A tryptophan, set in a short helix, is the landmark of this site on the LPS-binding protein of horseshoe crabs (Limulidae). Nearby lie a proline-containing loop and strands that carry both hydrophobic and basic side chains. The binder is a 79-residue minibinder with three helices and a long loop between the second and third. Every structure and every verdict on binding here comes from computation, not experiment.

Target sequence: MGIFKVWFTIILVHLVHVTGEDNCTCVTDRSLEGKLMKHPSTPAVYQILDGCRRLVPNPPTYNNIYKNWECIQSNILEKLLCKCDSLSNGAELIKGSGDTVYLLSNGVKRPIADPETFNGFCFDWNKIKTYSDIVINSLSTGPIIIIK

Starting binder: MTEEEEKELEELIKLHEKKKKENEEYFKKNPEEAKGYMGEDGKVRSDYFVLPAEDAERLNDLYMKKELEKKEEEEKKKQ

Computed backbone of the complex, before any changes:
Amino acid sequence: MGIFKVWFTIILVHLVHVTGEDNCTCVTDRSLEGKLMKHPSTPAVYQILDGCRRLVPNPPTYNNIYKNWECIQSNILEKLLCKCDSLSNGAELIKGSGDTVYLLSNGVKRPIADPETFNGFCFDWNKIKTYSDIVINSLSTGPIIIIK
Amino acid sequence: MTEEEEKELEELIKLHEKKKKENEEYFKKNPEEAKGYMGEDGKVRSDYFVLPAEDAERLNDLYMKKELEKKEEEEKKKQ
């Protein structure tokens, strides 16, 4: 037996999910900025940020940043909002020594403009995590989060 | 919607209803864990987040697509 067979293990990855791209026209709507929304017949929860819907990926992420589940408006959307990148798993509210609070998601810290915006997003003041300025300053800064 | 999209939607609706029921039963048996899913109104949001993220998003997309097509058909009948 002198043939070494390189065993190509074909890992049969279950097709768990069909990526659905379609030609439906979506819209961006900044008048919905800050809202947490869910269609009453489906389980996905979306944060409206930059006028587009961003999936909140799981309950731990939701509970890490928002006040409570009452914040979610379970109503029928009259239009299909464009999809933007989801909130990353484990997104946080963070600050350093200064007064600015940031949303940390997808490796980027986005400054939250003012208390009106913070409250309008239903963020929880008690869930802000304080880090050293070395840590805060090491993070890339993204666009400001502001409700008109 | 294509015939394939209709079948996919049907399967996702069935999965959603199954998971929703399982979650409702789970919270009945585990009321302390249900507290994390309540607001001040005391209602347990047992039908939130019950699918893996990709399935939940696909279900939302297909469900919305079907609802919008239904609205278009209703508007054509009024004309």
């Amino acid at each position: 037996m002198g043939i070494f067979k390189v065993w190509f293990t074909i890992i049969l990855v279950h097709l768990v999910h069909v990526t659905g791209e379609d030609n439906c026209t979506c819209v961006t709507d900044r008048s919905l900025e800050g809202k947490l929304m869910k269609h009453p017949s489906t389980p996905a929860v979306y944060q409206i940020l930059d006028g587009c819907r961003r999936l909140v990926p799981n309950p731990p992420t939701y509970n890490n940043i928002y006040k409570n589940w009452e914040c979610i408006q379970s109503n029928i959307l009259e239009k299909l909002l464009c999809k933007c990148d989801s909130l990353s798993n484990g997104a946080e509210l963070i600050k350093g020594s200064g007064d600015t609070v940031y949303l940390l998601s997808n490796g980027v810290k986005r400054p939250i403009a003012d208390p009106e915006t913070f409250n309008g997003f239903c963020f929880d003041w008690n869930k802000i995590k304080t880090y050293s300025d070395i840590v805060i300053n090491s993070l890339s800064t993204g666009p400001i989060i502001i409700i008109k | 919607m294509t015939e394939e999209e209709e079948k996919e939607l049907e399967e996702l609706i069935k999965l959603h209803e199954k998971k929703k029921k399982e979650n409702e039963e789970y919270f009945k048996k585990n009321p302390e864990e249900a507290k994390g899913y309540m607001g001040e109104d005391g209602k347990v949001r047992s039908d939130y987040f019950v699918l893996p993220a990709e399935d939940a998003e696909r279900l939302n997309d297909l469900y919305m697509k079907k609802e919008l097509e239904k609205k278009e058909e209703e508007e054509k009948k009024k004309q």

At the outset, the binder's loop gathers Y37, R45, Y48 and F49 around that tryptophan, target W69. The binder's first and third helices meet the target loop running from H39 to A44, and the third also presents acidic side chains near target R53 and K83. All mutations are in the binder. Each variant is compared with the parent sequence, the best design up to that point.

## Variant 1: H16I and E57L

H16, in the first helix, rests against target T42 and P43 and hydrogen-bonds to the backbone of S41. E57, in the third, lies against target K83. Replacing both with aliphatic residues is strongly disfavored by the calculation. No reliable binding arrangement emerges, so the loss of polar character is only a possible cause.

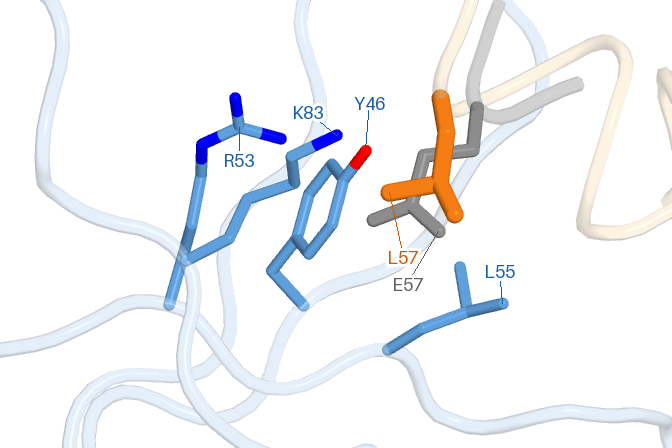
E57L overlaid on the parent's pose, with the old side chain gray, the new one orange, and target Y46, R53, L55 and K83 blue. The close-ups each come from a single predicted structure, whose polar contacts are dashed; the discussion ignores those that don't recur across predictions.

## Variant 2: G36N and E57V

G36, in the second helix, grazes target N63 and W69, while E57 contacts target K83. The calculation disfavors this pair. Binder N36 makes a backbone hydrogen bond to W69, and V57 leans on target L55. Removing a carboxylate beside a basic patch may cost more than these contacts return.

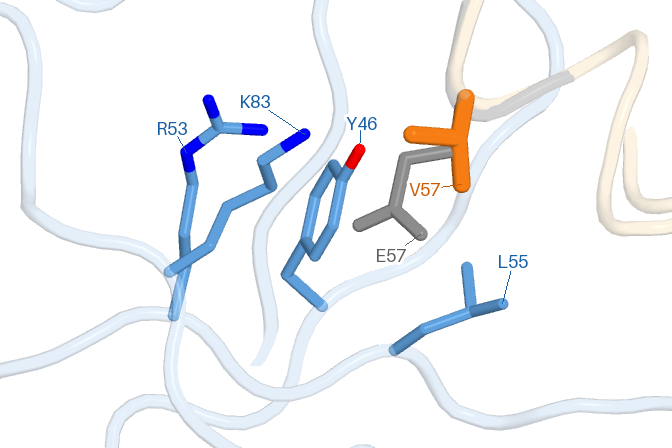
E57V near target Y46, R53, L55 and K83.

## Variant 3: A53V and A56I

Both alanines belong to the third helix: A53 brushes target L55 and P57, and A56 sits against target A44. Enlarging them together is heavily disfavored, and the binder can no longer be placed with confidence. The helix may approach too closely here to admit branched side chains.

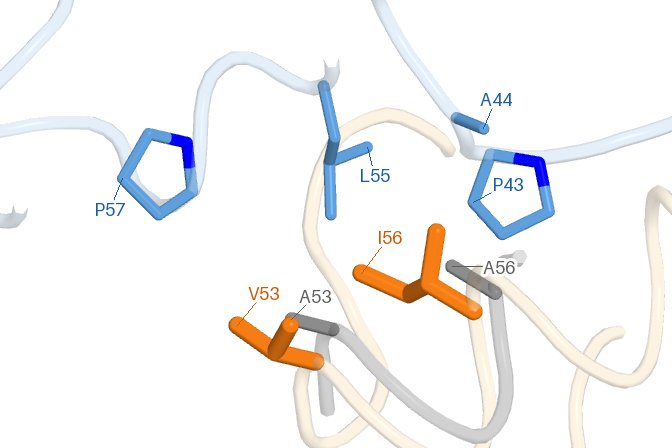
A56I and A53V with target P43, A44, L55 and P57.

## Variant 4: Y37W and F49V

Y37 contacts target W69. Binder F49 nestles among target V45, V56, N58, P59, Y62 and W69, with its backbone hydrogen-bonded to that of P43. The variant is disfavored. Binder V49 keeps the backbone bond but no longer reaches Y62 or W69, and W37 shifts to target P59 and P60. A less completely filled pocket is a likely contributor.

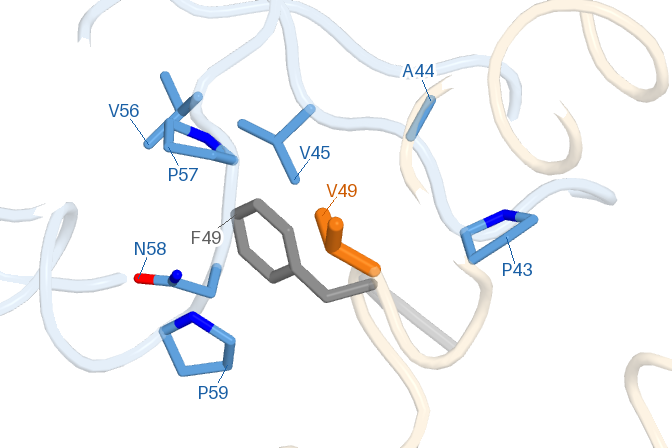
F49V among target P43, A44, V45, V56, P57, N58 and P59.

## Variant 5: G36K and R58K

G36 has only glancing contact with target N63 and W69, and R58, in the third helix, has no lasting partner on the target. The calculation favors the double mutation, which enters the parent sequence. Neither lysine engages the target appreciably, but binder Y37 gains contact with target P59, and F49 with target P57. The benefit may be indirect, through the seating of these aromatic rings.

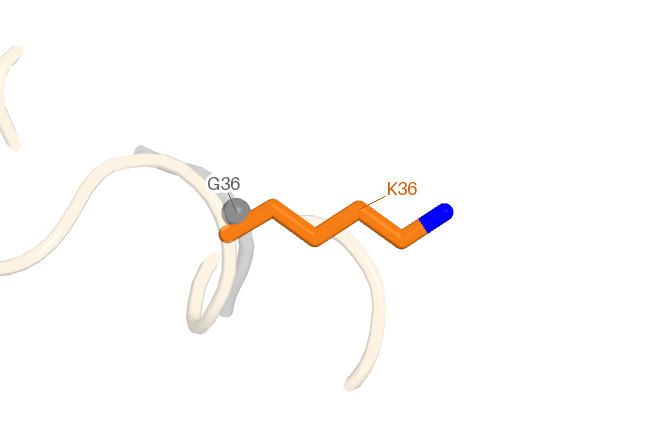
G36K, with no target residue near enough to be drawn.

## Variant 6: D41E and D47E

In the binder's loop, D41 lies against the like-charged target E70, while D47 forms a salt bridge and a backbone hydrogen bond with target K38. Lengthening both acids is disfavored. Binder E47 loses K38, and the backbone bond from F49 to target P43 disappears. Charge is unchanged, so side-chain length and its effect on loop shape probably matter.

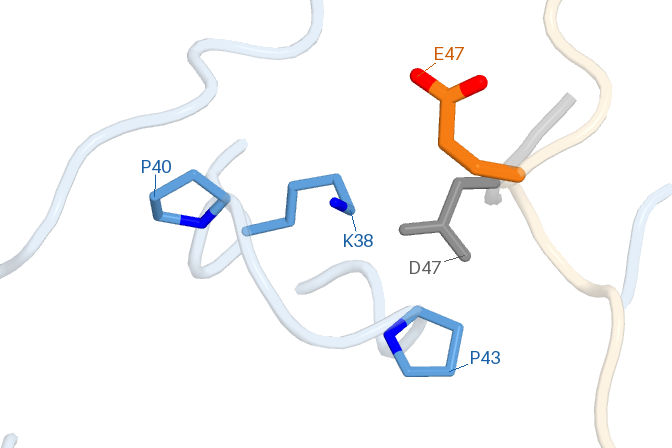
D47E near target K38, P40 and P43.

## Variant 7: V50A

V50, next to F49 in the binder's loop, rests on target P43. Trimming it to alanine is favored by the calculation, and A50 is carried forward. The alanine only skims P43, and F49 gives up its contact with target P57. These losses do not explain the gain, though a smaller residue may let the loop settle more easily.

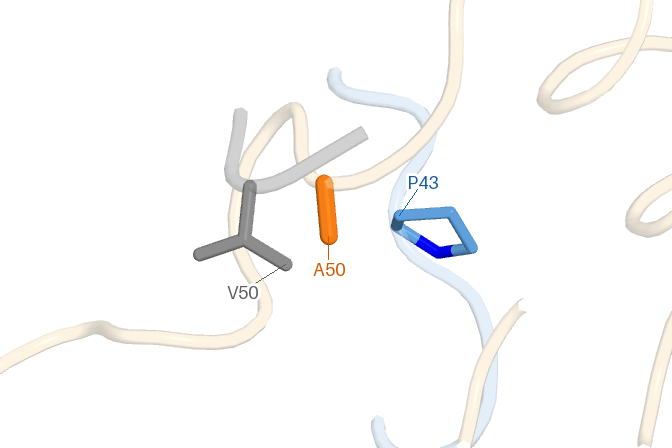
V50A beside target P43.

## Variant 8: A50L and K71E

A50 lightly touches target P43, and K71, in the third helix, lightly touches target E78. This combination is disfavored. The leucine adds no real packing, binder E71 has no stable partner, and binder Y63 loses its hydrogen bond to target S41. Extra bulk at position 50 or a negative charge near E78 could be responsible.

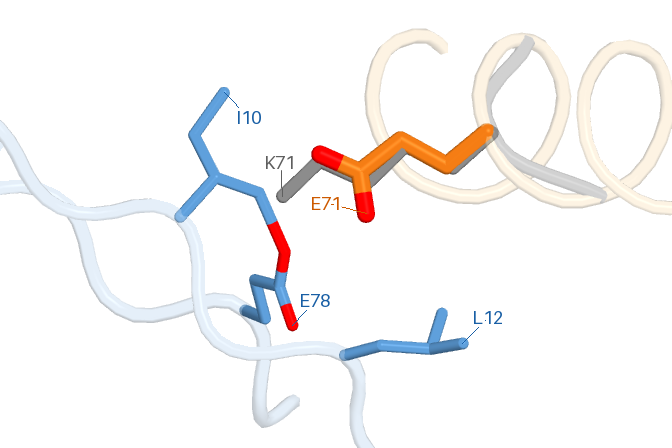
K71E with target I10, L12 and E78, the parent overlaid on the variant's pose.

## Variant 9: D47F

D47 holds the salt bridge to target K38. The calculation disfavors phenylalanine in its place. The ring only brushes K38 and target P43, and the backbone bonds from binder F49 to P43 and from H16 to target S41 are lost. Together with variant 6, this suggests that a short acid both pairs with the lysine and positions the loop.

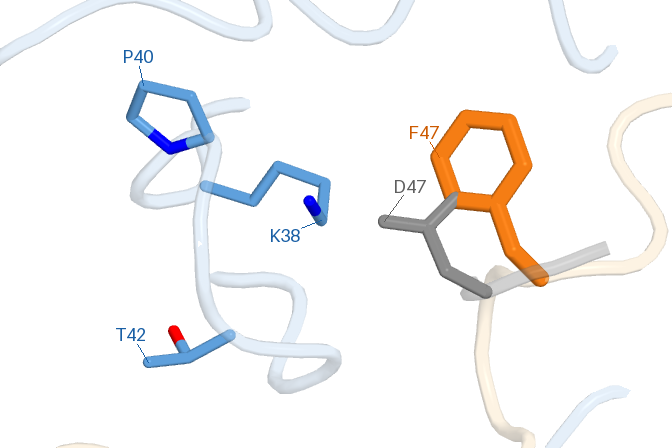
D47F near target K38, P40 and T42.

## Variant 10: E5R and Y48R

E5, early in the first helix, makes no persistent target contact, whereas Y48 lies against target K38, W69 and I72. The pair of arginines is strongly disfavored, leaving no dependable model of the complex. Y48R is the likelier cause, since it trades an aromatic ring for a positive charge beside K38, but the two effects are not separated.

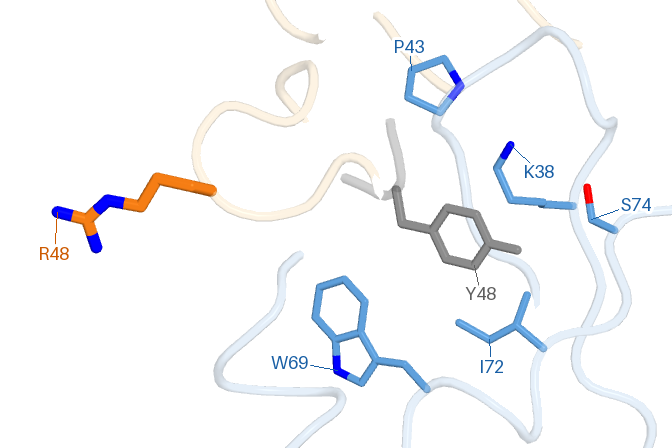
Y48R overlaid on the parent's pose, with target K38, P43, W69, I72 and S74.

## Variant 11: G39Y and E57D

G39, in the binder's loop, grazes target E70. In the current parent, E57 forms a salt bridge with target R53 and contacts L55 and K83. The variant is favored, and both mutations join the parent sequence. Binder D57 keeps those contacts, adds a salt bridge to K83 and hydrogen-bonds to target Y46. Binder Y39 remains peripheral, and H16 loses its bond to target S41. The shorter acid's richer polar network plausibly explains the gain, although it is not tested alone.

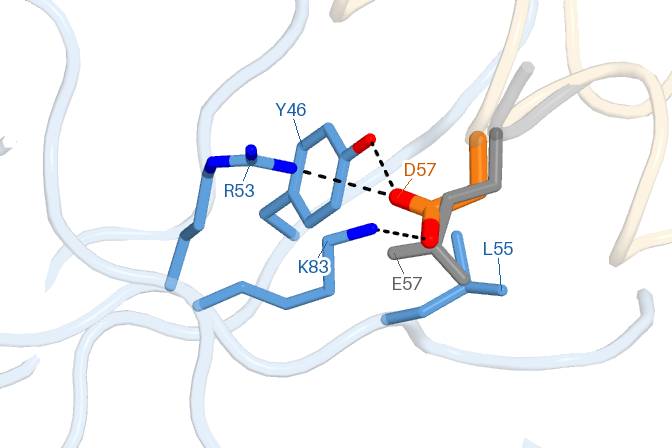
E57D among target Y46, R53, L55 and K83.

## Variant 12: L59V and E67H

Along the third helix, L59 rests on target T42, and E67 lies against target H39 and hydrogen-bonds to it. The calculation disfavors this variant. Binder V59 still meets T42, but H67 leaves H39 and makes only faint contact with target E78. The lost hydrogen bond may contribute, as may valine's poorer fit to a helix.

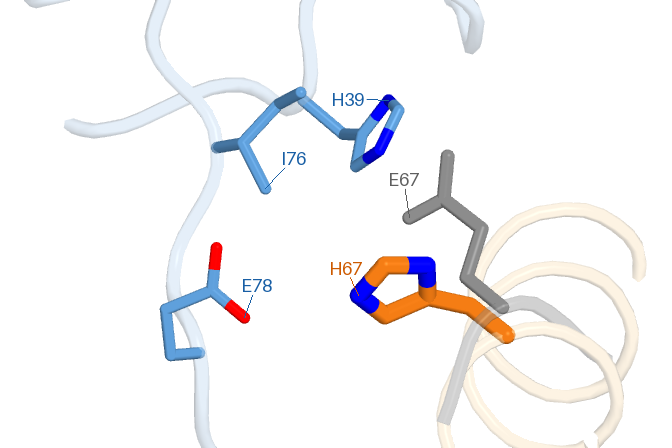
E67H near target H39, I76 and E78.

## Variant 13: K36N and F49H

K36 now has no regular target contact, while F49 fills the pocket between target V45 and W69. The result is disfavored. Binder N36 makes a backbone hydrogen bond to target N63, but H49 retains only target P59. Binder Y48 moves from target K38 and I72 toward V45, V56 and P59. The loop appears to rearrange around a pocket that the more polar histidine suits poorly.

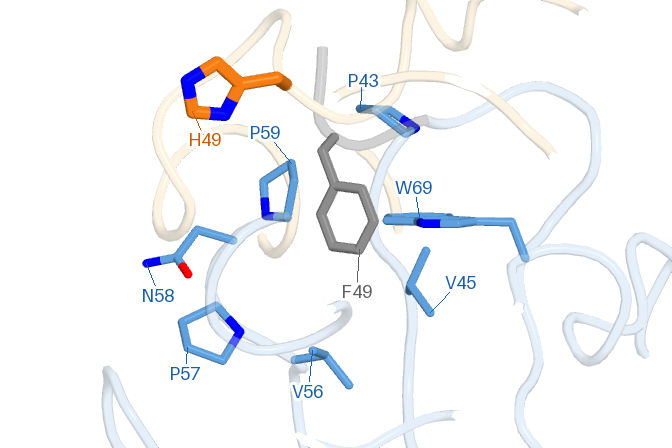
F49H with target P43, V45, V56, P57, N58, P59 and W69.

## Variant 14: L59V and L68S

L59 contacts target T42, and L68, further along the third helix, skims target E78 and L80. Shrinking both is strongly disfavored by the calculation. Binder V59 shifts to target P43, and S68 has no consistent partner. These small changes hardly explain so large a penalty, which may instead reflect a weakened helix or binder core.

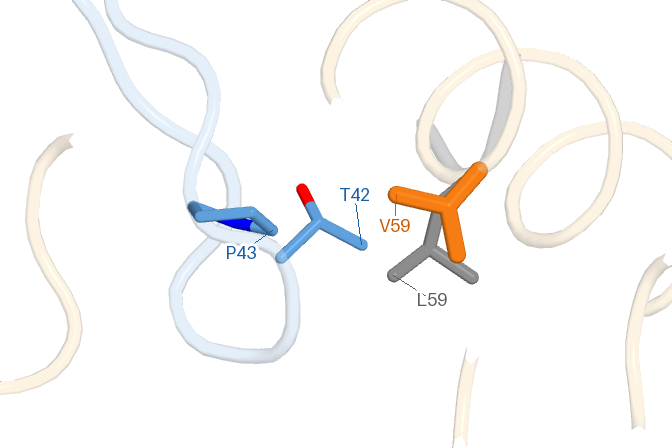
L59V beside target T42 and P43.

## Variant 15: Y48H

Y48 spans target K38, W69 and I72. Histidine alone at this position is heavily disfavored. It touches the same residues, although binder R45 loses contact with W69. The partners say little about the size of the effect, but a smaller, more polar ring probably covers this surface less well. The result also fits the suspicion that variant 10 suffers from losing the tyrosine.

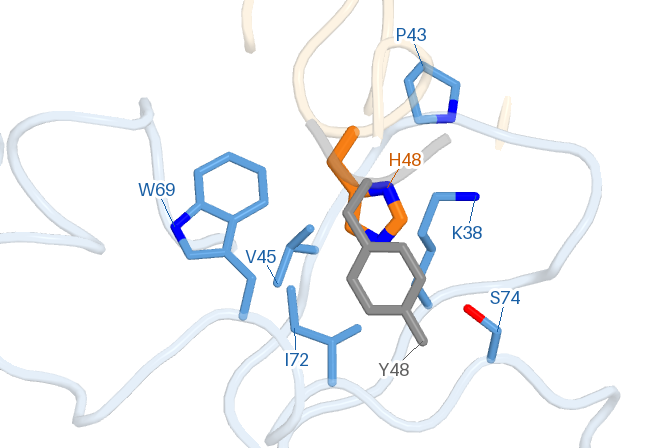
Y48H with target K38, P43, V45, W69, I72 and S74.

## Variant 16: R45D

R45, in the binder's loop, lies against target W69. The calculation disfavors the charge reversal. Binder D45 finds no lasting contact, and F49 loses both target Y62 and its backbone bond to P43. Arginine can lay a long, cationic side chain across an indole ring, whereas aspartate cannot and may also be repelled by target E70.

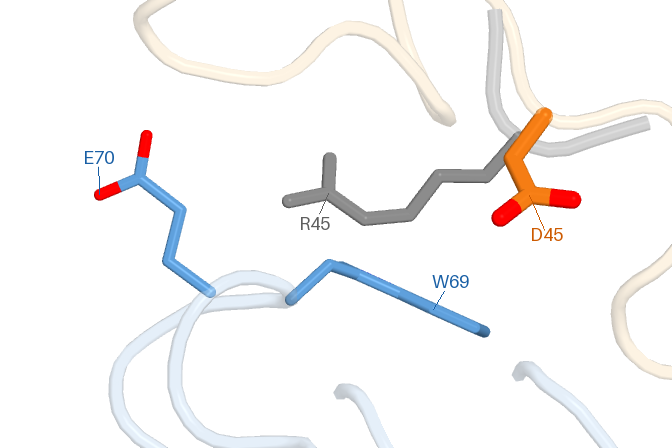
R45D near target W69 and E70.

## Variant 17: H16F and L51F

H16 touches target T42 and P43, and L51, in the binder's loop, also touches P43. Installing phenylalanine at both is strongly disfavored. The new rings keep the same partners, and binder L59 gains contact with P43, so the contacts offer no clear explanation. Crowding around the proline is one possibility.

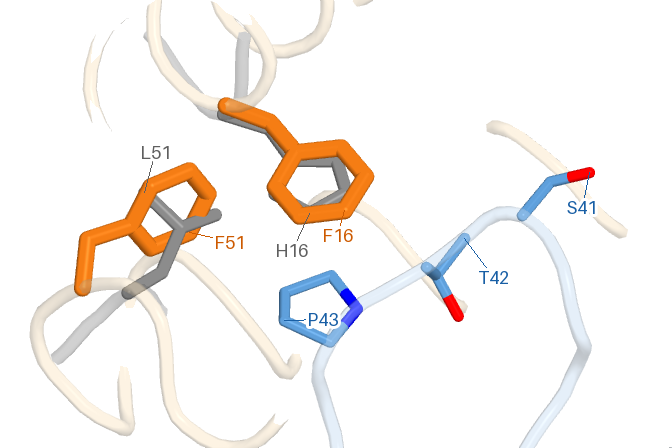
H16F and L51F around target S41, T42 and P43.

## Variant 18: L51F and L59F

L51 and L59 rest on target P43 and T42, respectively. This pair is heavily disfavored by the calculation. Both rings contact P43, and binder F59 keeps T42, but H16 loses T42 and F49 loses target Y62. Bulk here seems to displace neighboring side chains. L51F, shared with variant 17, is a suspect but is never isolated.

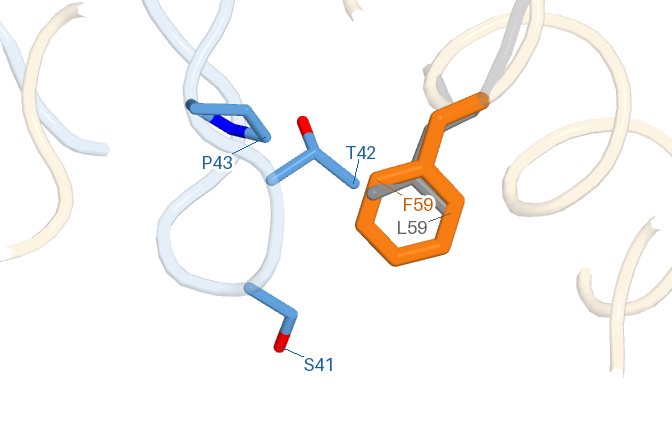
L59F beside target S41, T42 and P43.

## What the target asks of a binder

The best design is variant 11, which carries G36K, G39Y, V50A, E57D and R58K. The calculation strongly favors it over the starting binder, and its interface is predicted with confidence.

Its sequence: MTEEEEKELEELIKLHEKKKKENEEYFKKNPEEAKKYMYEDGKVRSDYFALPAEDADKLNDLYMKKELEKKEEEEKKKQ

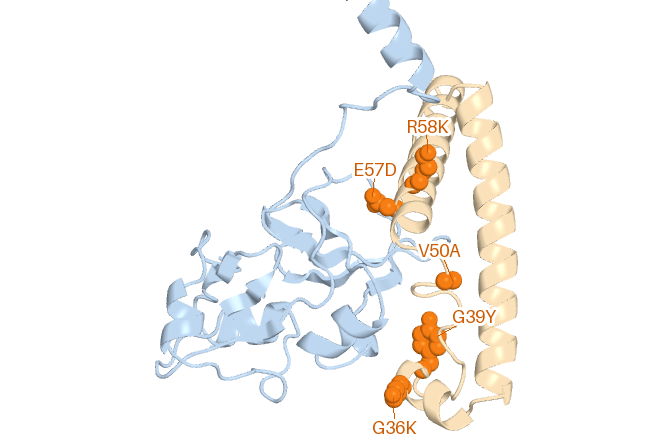
The whole final complex, with the target pale blue, the binder pale orange and side chains changed from the start as orange spheres.

Around target W69, the predictions favor large aromatic side chains supported by an arginine: binder Y48 across target K38 and I72, F49 in the pocket beside target Y62, and R45 against the indole. Binder D47 suits target K38, and the backbone bond from F49 to target P43 is present in the best design and missing from several disfavored variants.

Around target T42 and P43, they favor modest bulk: alanine at binder position 50, with H16, L51, A56 and L59 left as they are. Along the third helix, the preferred design matches polar groups to the target. Binder D57 and D61 pair with target R53 and K83, N60 bonds to T42 and Y46, Y63 to S41, and E67 to H39, while K71 pairs with target E78.

The predictions argue against smaller or more polar residues at binder positions 48 and 49, replacing R45 or D47, hydrophobic residues at 57, and added bulk near target P43 and A44. The evidence is firmest at binder positions 45, 47, 48 and 50, where mutations are tested singly.